# Side-chain swaps in a minibinder against a Dehalococcoidia peptidase A2 domain

The binder covers a surface made largely of strands, bordered by loops and a helix, on a peptidase A2 domain-containing protein from a Dehalococcoidia bacterium. All structures and effects described here come from computational prediction, and binding has not been measured.

Target sequence: MGQFRISIEVANPADGRFTPVETLVDTGAYYTMLPSSLLESLGLTPSREMRFRVADGSAQTWGVGQALFRIDGLETYSPVAFGPDGVFLLGAVTLEELALIADTTNKRLVPAEEVPAVGVRLAGSDG

Starting binder, 65 residues: SRELLEAFIEQMSHHFSSLDDLLAILEDKIRKGSSKHEITVVAESILKPLRRMRRTIEDYIRKIQ

The binder's first helix runs past target Met50, Arg48, Ser47, Gln66, Tyr77 and Pro13. Its second follows the target strand from Glu75 to Tyr77 and reaches helical Glu96 and Glu97. Each mutant is built on and compared with the incumbent, the best design so far.

## 1. H37W, V42I and R52Y

In the binder's second helix, His37 grazes target Glu75, Val42 rests on target Tyr77, and Arg52 forms a salt bridge with target Glu97. The mutant comes out far behind in the prediction.

Trp37 finds no steady partner, Ile42 keeps the old contact, and Tyr52 lies against Glu96 while hydrogen-bonding to the Glu97 backbone. Binder Lys48 loses its bond to target Thr76, and binder Arg55 its salt bridge to Glu96. Lost charge pairing plausibly contributes, though no swap is isolated.

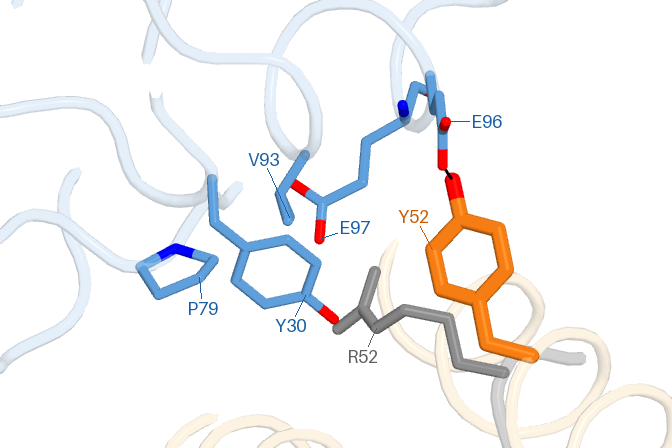
R52Y beside target Glu96 and Glu97, with the old side chain gray, the new one orange and target residues blue. Dashes in these pictures mark polar contacts in a single prediction; the text counts only contacts that most of the models share.

## 2. S17R, L22F and K48M

Binder Ser17 touches target Arg48, and binder Leu22 sits against target Gln66 and Tyr77. Binder Lys48 hydrogen-bonds to target Thr76 and the Glu97 backbone. Together the swaps are predicted to diminish binding sharply.

No reliable placement emerges. Facing arginines, a bulkier ring and the missing lysine amine are all possible causes.

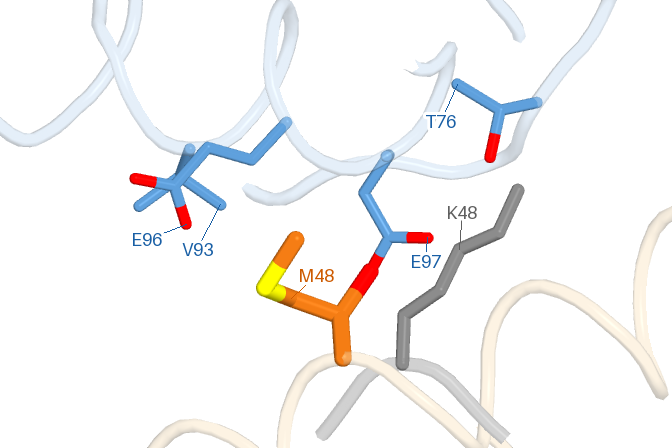
K48M near target Thr76, Glu96 and Glu97.

## 3. V42A

Binder Val42, in the second helix, presses on the ring of target Tyr77. Alanine here is predicted to boost binding greatly, and the mutant becomes the incumbent.

Ala42 still touches Tyr77, while binder His14 gains a hydrogen bond to target Tyr31. A methyl group may let the helix settle more comfortably against the ring than branched valine does.

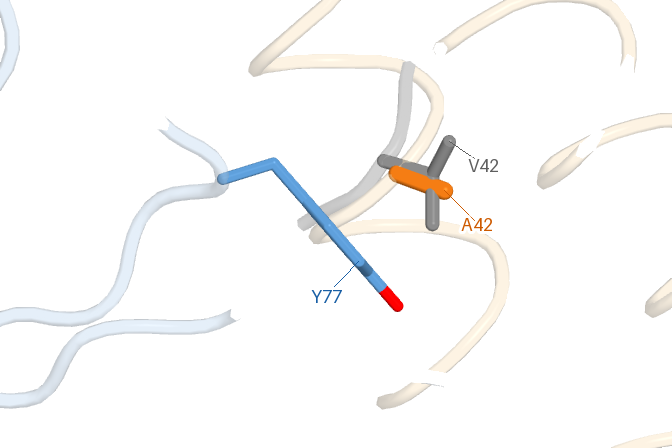
V42A against target Tyr77.

## 4. S17A, S18D and V41K

Binder Ser17 now hydrogen-bonds to target Arg48, binder Ser18 brushes target Gln66 and Pro79, and binder Val41 contacts target Glu75 and Tyr77. This mutant is predicted to bind much more weakly.

Asp18 forms a salt bridge with Arg48, as does Lys41 with Glu75. However, Ala17 cannot keep the serine's bond, binder His14 leaves target Tyr31, and binder His37 loses a hydrogen bond to Glu75. The new charge pairs apparently fail to compensate.

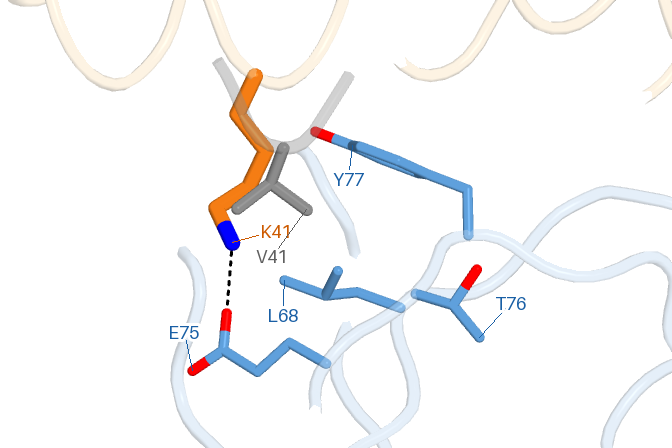
V41K among target Leu68, Glu75 and Tyr77.

## 5. S17D and S18D

These swaps replace neighboring first-helix serines, Ser17 bonded to target Arg48 and Ser18 at the edge of target Gln66 and Pro79. Predicted binding is essentially unchanged, so the incumbent stays.

Both aspartates form salt bridges with Arg48, and Asp18 rests on Pro79, but binder His14 parts from target Tyr31. Gains and losses may cancel.

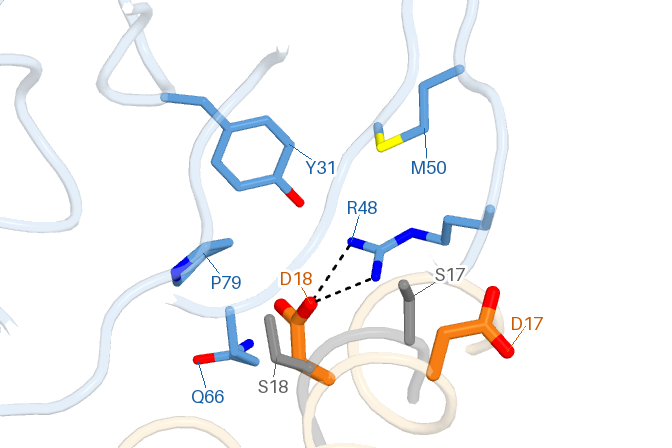
S17D and S18D near target Arg48, Gln66 and Pro79.

## 6. I25F, K48R and R55K

Binder Ile25 nestles among target Pro13, Gln66 and Tyr77. Binder Lys48 links target Thr76 and Glu97, and binder Arg55 pairs with target Glu96. The prediction puts the mutant far behind.

Its position on the target is uncertain, leaving no contacts to interpret. The swaps preserve charge, which suggests that side-chain shape and reach matter.

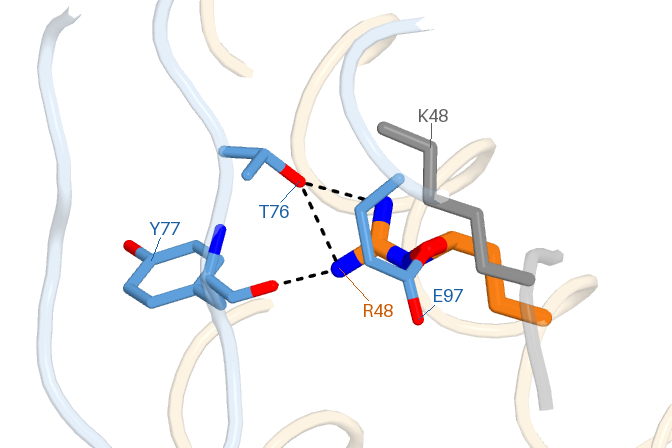
K48R near target Thr76, Tyr77 and Glu97.

## 7. S17D

Binder Ser17, which hydrogen-bonds to target Arg48, is here replaced alone. The swap is predicted to diminish binding.

Asp17 touches Arg48 without forming a salt bridge, and binder His14 loses target Tyr31. Comparison with mutant 5 suggests that this aspartate benefits from having Asp18 alongside.

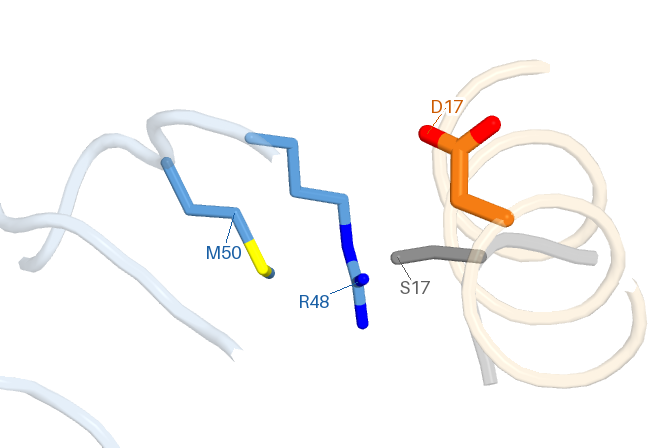
S17D near target Arg48 and Met50.

## 8. H14N, S17D and D21V

Along the first helix, binder His14 contacts target Tyr31 and Met50, and binder Ser17 bonds to target Arg48. Binder Asp21 hydrogen-bonds to target Ser47, pairs with Arg48 and touches target Gln66. Much weaker binding is predicted.

Asp17 takes over the Ser47 bond and the salt bridge, while Val21 retains only Gln66 and Asn14 only Met50. Binder Arg52 gains a salt bridge to target Glu96, but binder Lys48 releases target Thr76. These losses may outweigh the gains, with no single swap clearly responsible.

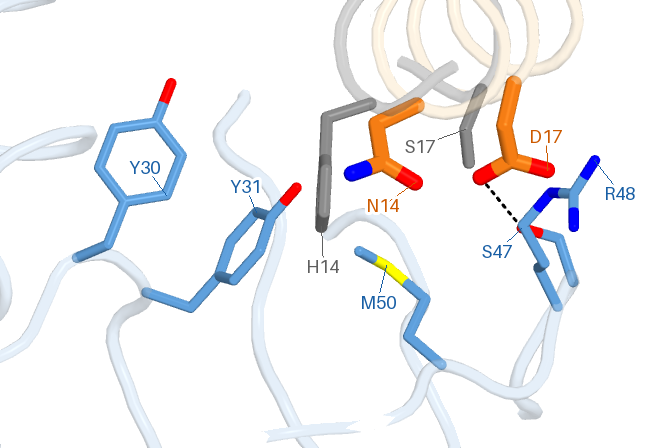
H14N and S17D near target Tyr31, Ser47, Arg48 and Met50.

## 9. K48R

Binder Lys48 lies against target Glu97, hydrogen-bonding to its backbone and to target Thr76. With arginine in its place, the mutant comes out far behind in the prediction.

The arginine keeps the Glu97 contacts but misses Thr76. Binder Arg52 gains a salt bridge to target Glu96, and binder His14 no longer rests on target Tyr31. The broad guanidinium group probably fits this site less well than lysine's compact amine.

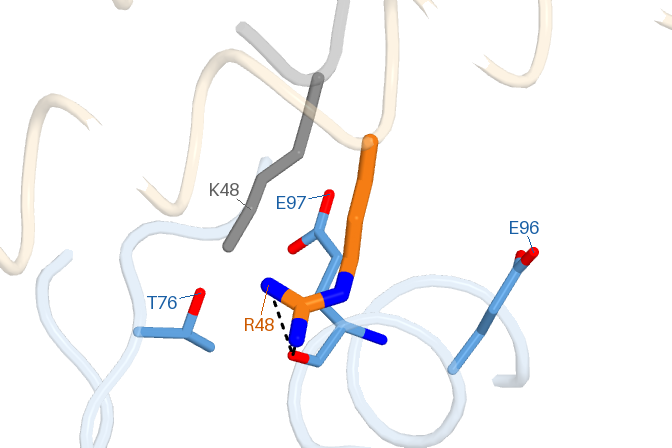
K48R near target Thr76, Glu96 and Glu97.

## 10. S18A, A42N and S45Y

Binder Ser18 skims target Gln66 and Pro79. Binder Ala42 and Ser45 both touch target Tyr77, and Ser45 hydrogen-bonds to its backbone and to target Thr76. The combination is predicted to diminish binding severely.

The model cannot place the binder with confidence. Larger residues at 42 and 45 could hold the helix away from the strand, although neither is tested alone.

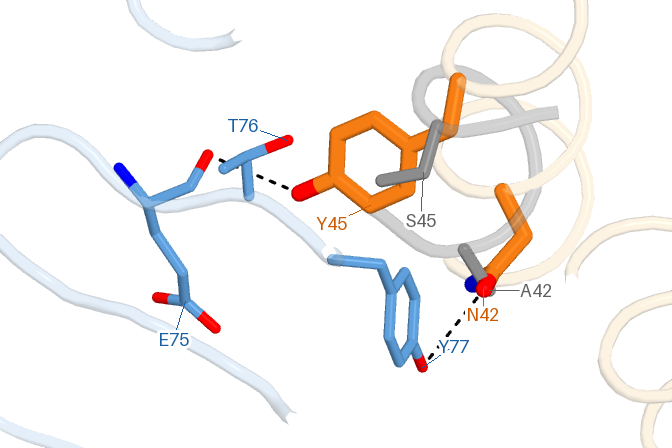
A42N and S45Y facing target Glu75, Thr76 and Tyr77.

## 11. S17D, S18D and D21V

Binder Ser17 bonds to target Arg48, binder Ser18 lightly contacts target Gln66 and Pro79, and binder Asp21 engages target Ser47, Arg48 and Gln66. The mutant is predicted to bind more tightly and replaces the incumbent.

Both new aspartates form salt bridges with Arg48. Asp17 also hydrogen-bonds to Ser47 and Asp18 to Gln66, against which Val21 rests. Binder His14 trades target Tyr31 for Arg48, binder His37 settles on target Glu75, and binder Ala42 slips off target Tyr77.

Only D21V separates this design from mutant 5, so valine helps in this setting. It may relieve crowding of negative charge once Asp17 and Asp18 both serve Arg48.

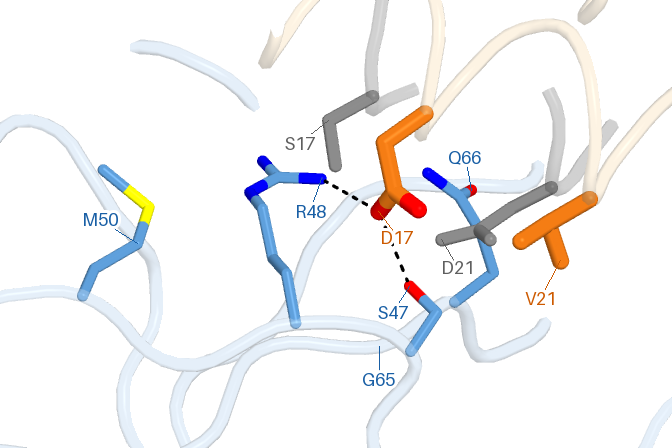
S17D and D21V near target Ser47, Arg48 and Gln66.

## 12. D18F, I25A and V41A

Binder Asp18 holds target Arg48 and Gln66. Binder Ile25 and Val41 flank target Tyr77, also touching target Pro13 and Glu75, respectively. Predicted binding falls steeply.

No dependable arrangement is found. Removing a charged anchor while thinning the nonpolar cover over Tyr77 probably leaves too little to locate the binder.

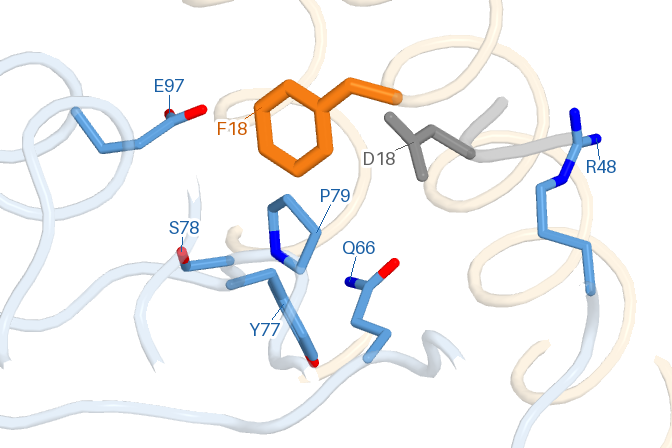
D18F near target Arg48, Gln66 and Pro79.

## 13. H14N, D20S and K48R

Binder His14 lies on target Arg48 and Met50, while binder Asp20 has no lasting partner. Binder Lys48 contacts target Glu97 but lacks the Thr76 bond in this incumbent. The mutant comes out behind in the prediction.

Asn14 adds hydrogen bonding to target Arg48, Ser20 stays unengaged, and binder Ala42 regains target Tyr77. The new arginine preserves the Glu97 contacts. The contacts do not explain the decline, though mutant 9 makes K48R a suspect.

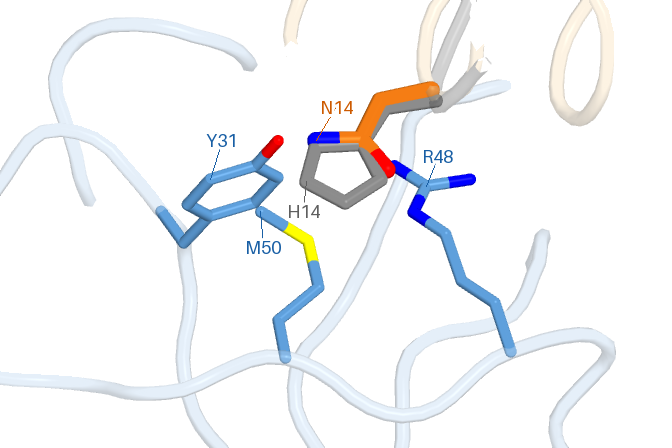
H14N near target Tyr31, Arg48 and Met50.

## 14. D18E, L22F and R55H

Binder Asp18 bridges target Arg48 and Gln66, binder Leu22 fits against Gln66 and target Tyr77, and binder Arg55 pairs with target Glu96. The mutant is predicted to bind far more weakly.

Its placement is unreliable. Glutamate may overreach, phenylalanine may crowd Tyr77, and the shorter, mostly neutral histidine is a poor substitute in a salt bridge.

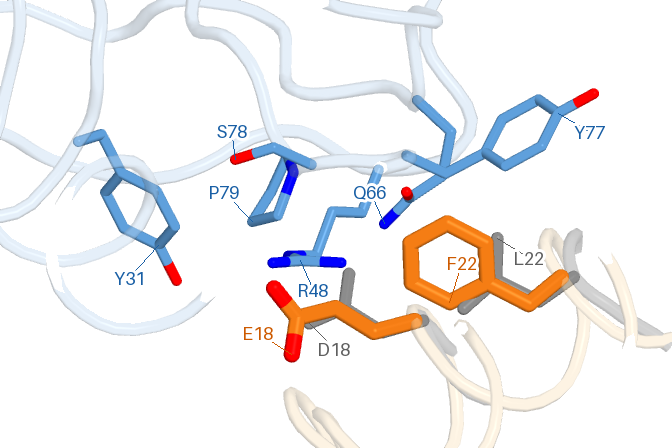
D18E and L22F near target Arg48, Gln66 and Tyr77, with the mutant laid onto the earlier design's pose.

## 15. I25M, S45T and R55Q

Binder Ile25 contacts target Pro13 and Tyr77, binder Ser45 bonds to target Thr76 and the Tyr77 backbone, and binder Arg55 reaches target Glu96. These swaps are predicted to diminish binding markedly.

The complex is too uncertain to assign contacts. Threonine's extra methyl might obstruct the approach to the strand, methionine is more flexible than isoleucine, and glutamine lacks arginine's charge.

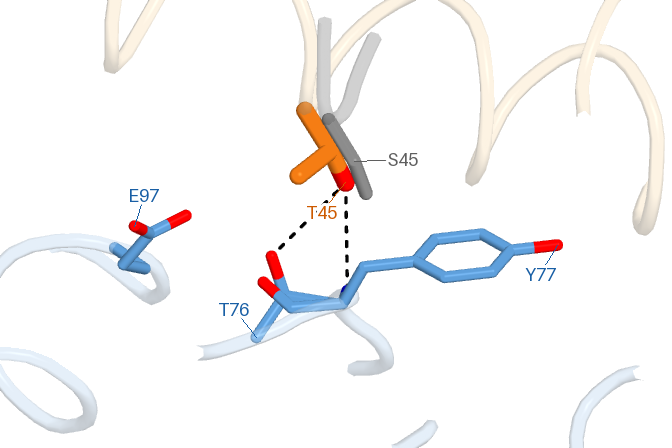
S45T facing target Thr76, Tyr77 and Glu97.

## 16. D18Y

Binder Asp18 forms a salt bridge with target Arg48 and a hydrogen bond with target Gln66. Tyrosine leaves the design far behind in the prediction.

The binder adopts a different pose, with Tyr18 against target Tyr30, Pro79, Val93 and Glu97, and hydrogen-bonded to the last. The ring appears to find a patch of its own at the expense of the earlier arrangement.

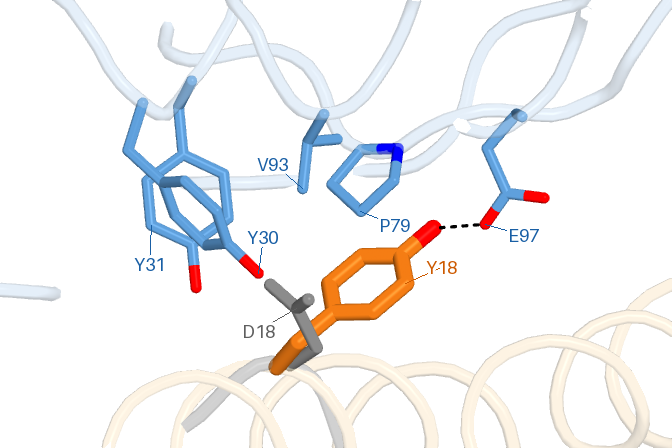
D18Y among target Tyr30, Pro79, Val93 and Glu97, with the old binder laid onto the new pose.

## 17. H14N and P49L

Binder His14 rests on target Arg48 and Met50, and binder Pro49, within the second helix, makes no steady target contact. The pair is predicted to boost binding, and the mutant becomes the incumbent.

Asn14 keeps both neighbors and adds a hydrogen bond to Arg48. Leu49 stays off the target, but binder Ala42 regains target Tyr77 and binder Lys48 recovers its bond to target Thr76. Replacing proline may regularize the helix, although the two swaps are not separated.

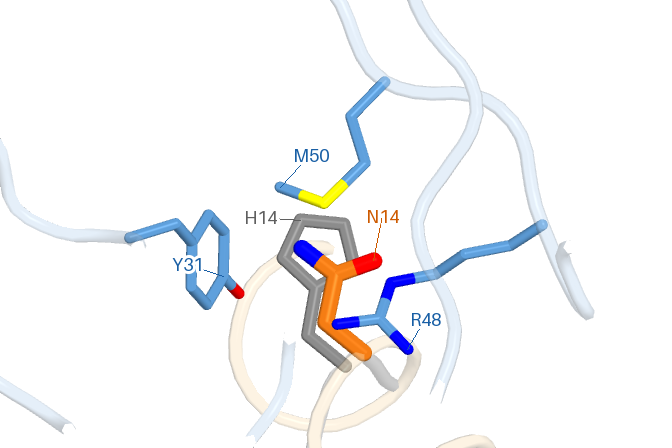
H14N beside target Arg48 and Met50, with Tyr31 also drawn.

## What the predictions favor

The best design is mutant 17, carrying H14N, S17D, S18D, D21V, V42A and P49L. It has a confidently modelled interface and is predicted to bind far more tightly than the start.

Final binder: SRELLEAFIEQMSNHFDDLDVLLAILEDKIRKGSSKHEITVAAESILKLLRRMRRTIEDYIRKIQ

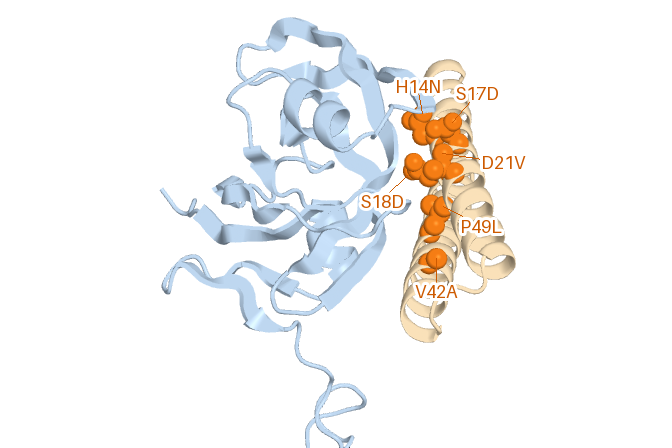
The final complex, with the target pale blue, the binder pale orange and side chains that differ from the start as orange spheres.

Around target Ser47, Arg48 and Gln66, the predictions favor short acidic side chains at binder positions 17 and 18, with nonpolar Val21 alongside. These work as a set, since Asp17 alone falls behind and the pair without valine only draws level. Asn14 can add a bond to Arg48, but features in an improvement only alongside Leu49.

Target Tyr77 is best covered by aliphatic binder residues, Leu22, Ile25 and Val41, with small Ala42 and Ser45 where the helix approaches the strand. Binder Lys29 and His37 secure the edge at target Pro13 and Glu75. Toward target Thr76, Glu96 and Glu97, the favored binder residues are Lys48, Arg52 and Arg55, whose positive charges complement the glutamates.

The clearest swaps to avoid are arginine at binder position 48 and tyrosine at 18, each predicted to be strongly unfavorable alone. Added bulk around Tyr77 and loss of the second helix's positive charges also look unfavorable, though that evidence comes only from combined swaps.